Biochemist: The target is a pentapeptide repeat-containing protein from Barnesiella, possibly one domain of it: MKEDLKYKGVDFSDIESDREFYGCTFEECSFARVKLTNVLFSRCEFIRCDFSLCKIYGVSFQDVRFVGCKMLGVDFTGCKGLLSSFDFEKCLLQFSSFIGMKLKSCNFIDCNLEEADFTECNLAEANFDRAVLNRTVFFHTNLEQADFSTAIGYEIDPRHNSLRKA

The binder starts as this nanobody: QVQLVESGGGLVQPGGSLRLSCAASGFTVSDAYMNWYRQVPGQGLEWVTSIDDDGDTYYADSVKGRFTVSRDNPKSTVSLQMNSLKPEDTGVYYCMALILGSKMSRHWGQGTQVTVSS

Backbone model:
Amino acid sequence: MKEDLKYKGVDFSDIESDREFYGCTFEECSFARVKLTNVLFSRCEFIRCDFSLCKIYGVSFQDVRFVGCKMLGVDFTGCKGLLSSFDFEKCLLQFSSFIGMKLKSCNFIDCNLEEADFTECNLAEANFDRAVLNRTVFFHTNLEQADFSTAIGYEIDPRHNSLRKA
Amino acid sequence: QVQLVESGGGLVQPGGSLRLSCAASGFTVSDAYMNWYRQVPGQGLEWVTSIDDDGDTYYADSVKGRFTVSRDNPKSTVSLQMNSLKPEDTGVYYCMALILGSKMSRHWGQGTQVTVSS
């Protein structure tokens, strides 16, 4: 168990399975292509970290913030059943997947979500301020009251999505 | 042209077994994350299992110990062996590929029906 630690510039390529982090800050760290088996992050913040192609199957993210992170191809659908308690700001999330997740009120501020997959998500009240949504998949997605006012590139079929007050 | 074709679904009694196959063309399967999802009646689309480009395998808690994913690179196939099947496993099973490289792409198969019923 690691509590209230600050990591800067660390390569986590050899992180142990079942590791727990509470209240930790990760700045300019690399998790690229790392296999994070059953790791827990609670109340953690990731600033300018690289998670591209990170394998997060069985990982828990609880009350986590990602700021300026590169997260290409990350599949969040394999995580343990997270309640929507993480947020993204200025992240590169191309080809990420959130299929079936509960992300109510989740922030995707200034994020690149090109080709991200939100099939069957609950994104009610989600904030897509300045998000890039080219070819982002919304299929059977709850987007009620979601904010797209400054987002670009989206195509959302109302026959397959809930868009009330969006 | 990338194509994924699932096969092997059918009707089986509880406790039985089925083996699903996903035939892939247009890419090298070891250059992709290969995934199985299922659409369960009255529930959403849910992740079942994955095999990554390194050949490591990952399973949802609901199927661990009963399902085994494997990959046959020469035959360009990914298989899902499903044992000790339960009525809760009923659904349409989809193969999905996230193809890695300088330009990533995501592709879905058309699905194969699995029905577990007495």

How does it sit?

Structural biologist: All structures and binding outcomes here are computed, not measured. Numbering runs sequentially along each chain, and residues are the binder's unless I say target. CDR2 aspartates pair with target R33, K35 and K55, CDR3 lies against target L53 and F95, and framework residues cover target Y57 and I99.

Biochemist: How do you rate the first step, G101S with M104I?

Structural biologist: Very harmful to predicted binding. G101 has no stable contact, while M104 rests on target L53 and F95. The variant finds no reliable pose, and either substitution could be responsible.

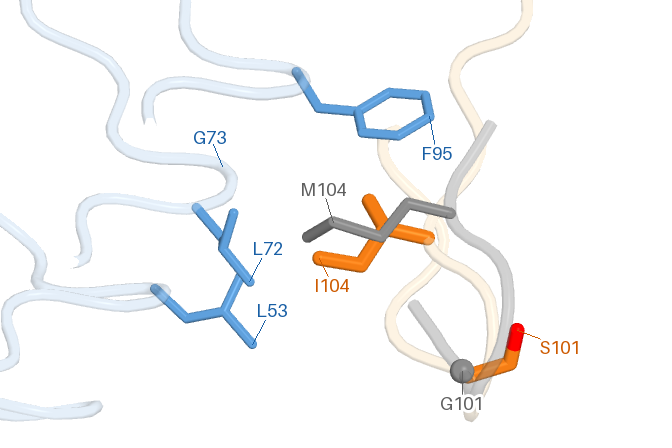
G101S and M104I near target L53 and F95, with old side chains gray, new ones orange and target residues blue. The close-ups each come from a single predicted structure, whose polar contacts are dashed; some don't hold up in repeat predictions, and the text doesn't count them.

Biochemist: Does M104D alone hold the target more tightly?

Structural biologist: No, its predicted grip is far looser, with no convincing placement. A carboxylate probably suits the greasy patch at target L53 and F95 poorly.

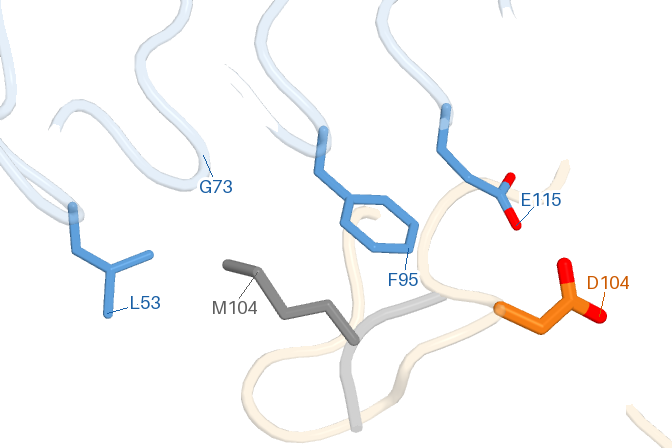
M104D laid onto the earlier pose, near target L53 and F95.

Biochemist: Is R106L bad news?

Structural biologist: Yes, modelled binding suffers badly. R106 hydrogen-bonds to the backbone of target F95, S96 and E115. Leucine's side chain cannot, which may explain why no dependable pose emerges.

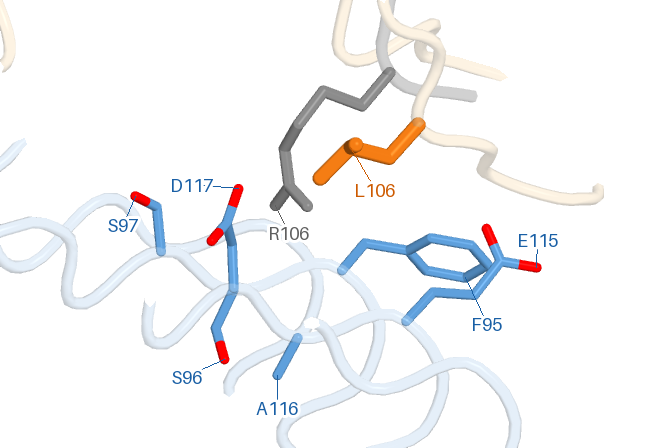
R106L beside target F95, S96 and E115.

Biochemist: What happens with Y58I and S105M?

Structural biologist: Predicted binding deteriorates sharply, leaving the pose uncertain. Y58 lies against target Y57, whereas S105 only grazes target F95. Losing the ring may matter, but I cannot separate the substitutions.

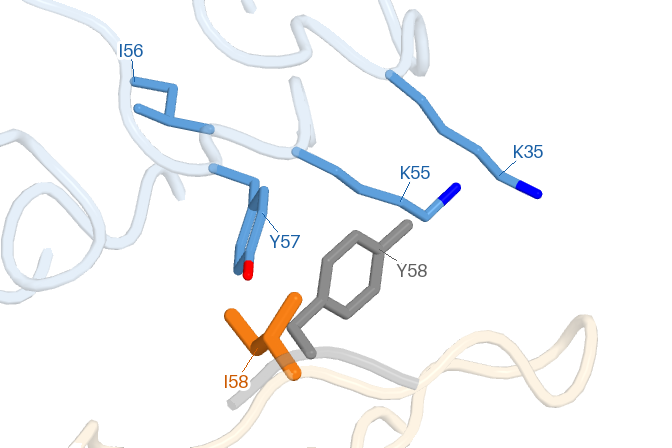
Y58I near target K35, K55 and Y57.

Biochemist: Rank D53K with R106K against the incumbent.

Structural biologist: The incumbent is predicted to bind far more strongly; the variant has no trustworthy pose. D53K puts a positive charge where a salt bridge to target R33 was, and lysine offers fewer hydrogen-bond donors than R106. Either could hurt.

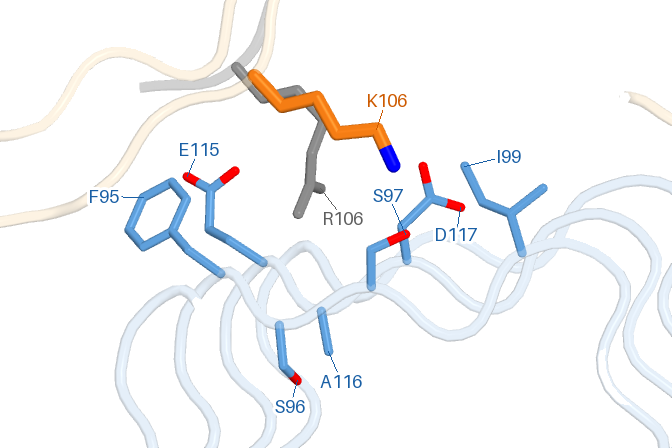
R106K laid onto the earlier pose, near target F95, S96 and E115.

Biochemist: Does L100I raise binding?

Structural biologist: It does in the prediction, and becomes the incumbent. Both side chains rest on target L53, so the contacts don't explain the gain.

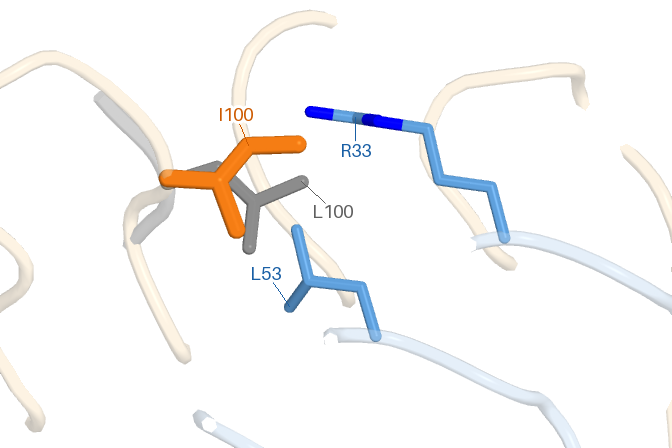
L100I beside target R33 and L53.

Biochemist: How do you rate D52W with Y58F?

Structural biologist: Highly beneficial to predicted binding, and both carry forward. D52 has a salt bridge to target K55. W52 instead spreads over target L53, K55 and Y57, hydrogen-bonding to the last, while D56 now pairs with that lysine. F58 keeps the tyrosine's contacts with target K35, K55 and Y57. I suspect the broad indole helps, though the substitutions arrive together.

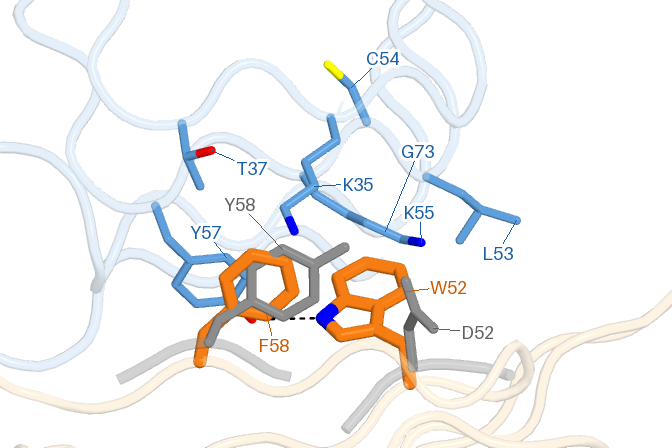
D52W and Y58F among target K35, L53, K55 and Y57.

Biochemist: Do M104K and R106L tighten the grip?

Structural biologist: No, the modelled grip loosens greatly, with no credible pose. Lysine brings charge to methionine's seat on target L53, L72, G73 and F95, and leucine again removes arginine's hydrogen-bond donors.

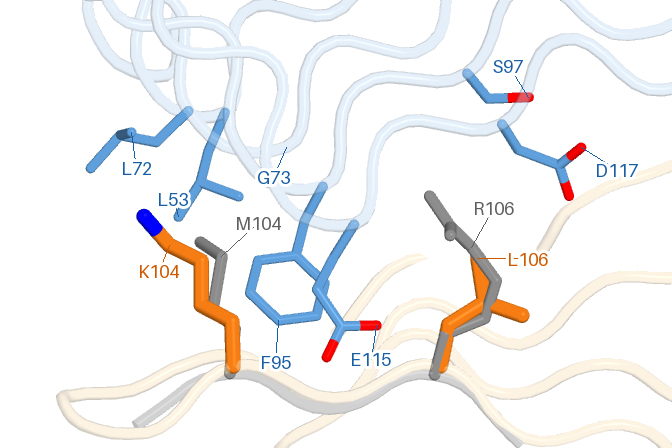
M104K and R106L laid onto the earlier pose, near target L53, F95 and E115.

Biochemist: Is F58Y with L98F bad news?

Structural biologist: Yes, predicted binding suffers. Position 58 keeps its partners, and F98 touches target G73 as well as target F95. R106 gains a salt bridge to target D117, but Y33 loses its hydrogen bond to target G73's backbone. Perhaps the larger ring at 98 crowds that spot.

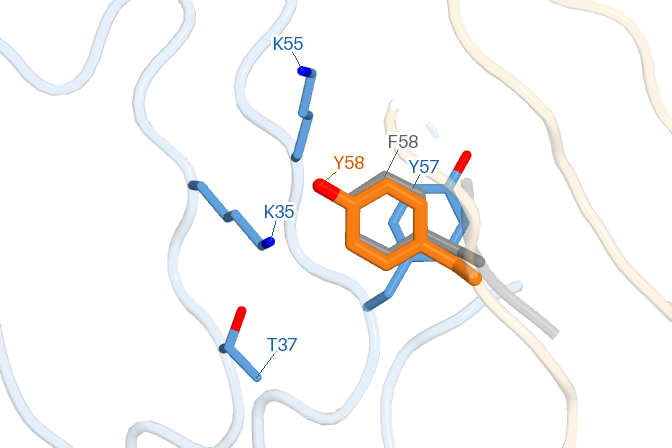
F58Y near target K35, K55 and Y57.

Biochemist: What happens with W52E?

Structural biologist: Computed binding falls steeply. Glutamate pairs with target K35 and still touches target K55, but gives up tryptophan's contacts with target L53 and Y57. D54 and D56 also lose their bridges to target K55. This lone substitution suggests broad packing is worth more here than another charge.

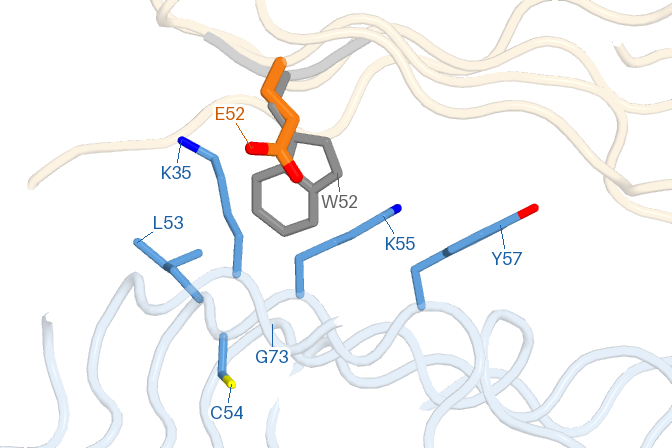
W52E among target K35, L53, K55 and Y57.

Biochemist: Rank D56Y against the incumbent.

Structural biologist: The incumbent looks far stronger in the prediction. Tyrosine trades the salt bridge to target K55 for packing on target Y57, and the pose shifts. L45 loses its backbone hydrogen bond to target E120, which now lies near the like-charged E46. The aspartate may help hold the binder in register.

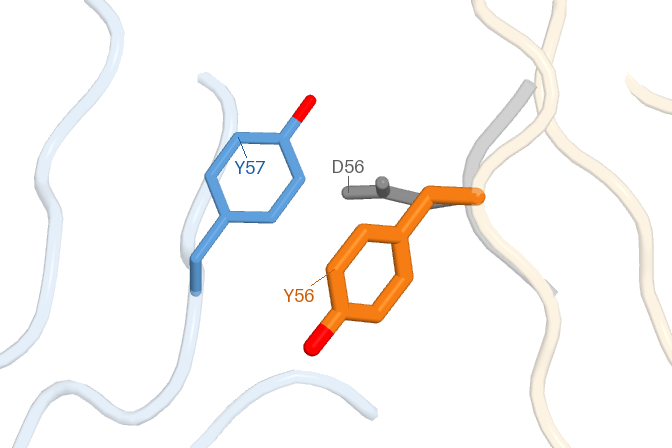
D56Y near target Y57, with the old binder laid onto the new pose.

Biochemist: Do S50T and I100F raise binding?

Structural biologist: They do in the model, giving a new incumbent. S50 hydrogen-bonds to target Y57, whereas T50 packs against it. F100, like isoleucine, rests on target L53, which M104 now leaves, and Y33 gains contact with target D75. Added nonpolar surface may help, but neither substitution can take the credit alone.

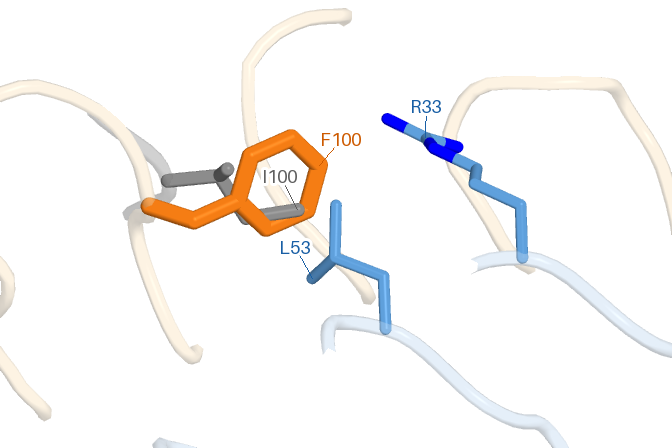
I100F beside target R33 and L53.

Biochemist: How do you rate D54Y?

Structural biologist: Very harmful to predicted binding, with no clear pose. D54 forms a salt bridge with target K55, and an uncharged ring presumably cannot replace it.

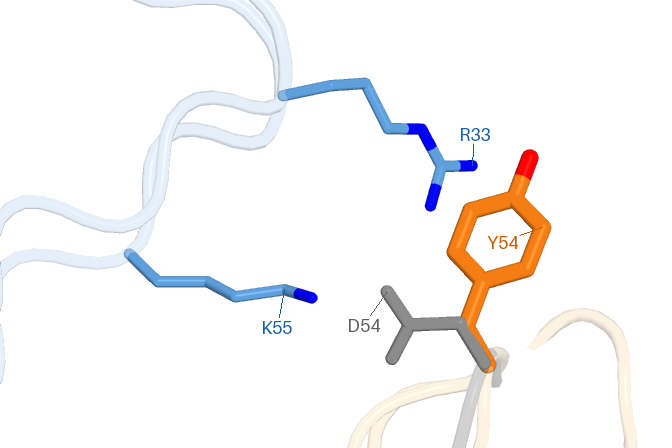
D54Y laid onto the earlier pose, near target R33 and K55.

Biochemist: Does Y33K with F58D hold on more tightly?

Structural biologist: No, the predicted grip loosens. K33 pairs with target D75, and D58 with target K35. But the hydrogen bond from Y33 to target G73 goes, as do position 58's packing on target K55 and W52's hydrogen bond to target Y57. The new salt bridges apparently don't make up for the rings.

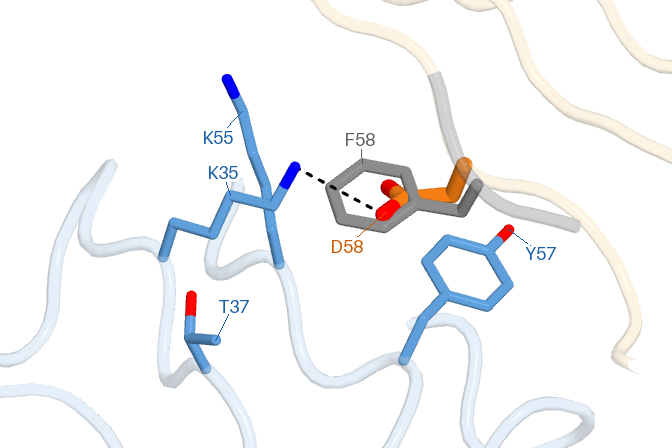
F58D near target K35, K55 and Y57.

Biochemist: Is F58Y with F100Y bad news?

Structural biologist: No, it's neutral: predicted binding stays about level, and the incumbent stands. Position 58 still meets target K35, K55 and Y57, and position 100 target L53. The hydroxyls seem tolerated, which points tentatively to L98F as the earlier liability.

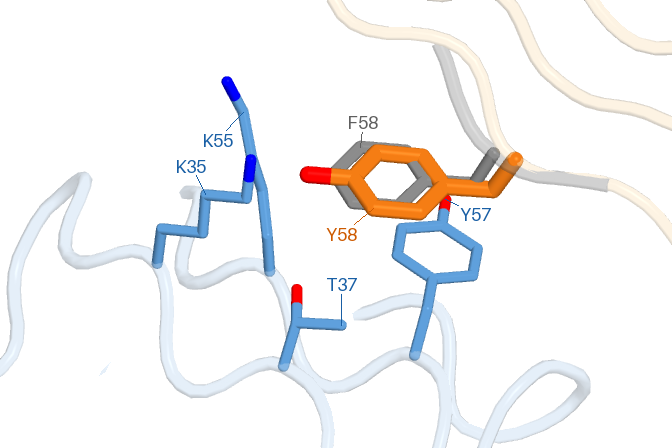
F58Y beside target K35, K55 and Y57.

Biochemist: What happens with T50W and W52F?

Structural biologist: Modelled binding deteriorates. W50 leaves target Y57 to lie on target D75 and G78, hydrogen-bonding to the aspartate. F52 retains only target K55, and Y33 moves from target G73 to target L53. Losing those contacts with target Y57 may be the cost, though either substitution could drive it.

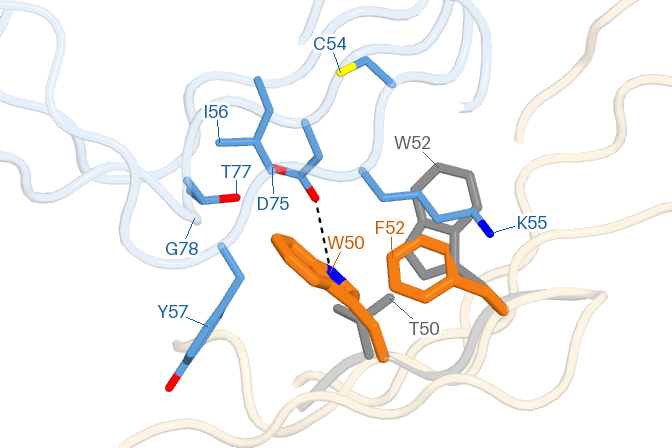
T50W and W52F near target K55, Y57, D75 and G78.

Biochemist: Which design is best overall?

Structural biologist: The one carrying S50T, D52W, Y58F and L100F. It is predicted to bind far better than the start, with a confidently modelled interface: QVQLVESGGGLVQPGGSLRLSCAASGFTVSDAYMNWYRQVPGQGLEWVTTIWDDGDTFYADSVKGRFTVSRDNPKSTVSLQMNSLKPEDTGVYYCMALIFGSKMSRHWGQGTQVTVSS

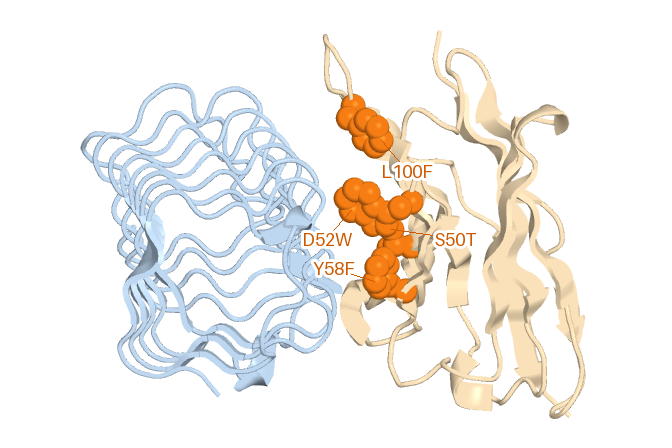
The final complex, target pale blue and binder pale orange, with side chains that differ from the start as orange spheres.

Biochemist: So what does this target want?

Structural biologist: The predictions favor aromatic packing bordered by negative charge. That means tryptophan at 52 across target L53, K55 and Y57, a ring at 58, and aspartates at 54 and 56 for target K55. The best design also keeps D53 facing target R33, T50 on target Y57 and Y33 by target G73, though none is tested alone.

In CDR3, they favor a hydrophobic or aromatic residue at 100 on target L53, methionine at 104 and probably leucine at 98 against target F95, and arginine at 106 for the target backbone. Framework residues Y37, L45, W47 and W108 complete the interface but are never varied.

They argue against acids at 52 or 104, leucine at 106, and tyrosine at 54 or 56. Avoid, too, trading well-packed rings for salt bridges, even where the target offers a matching charge.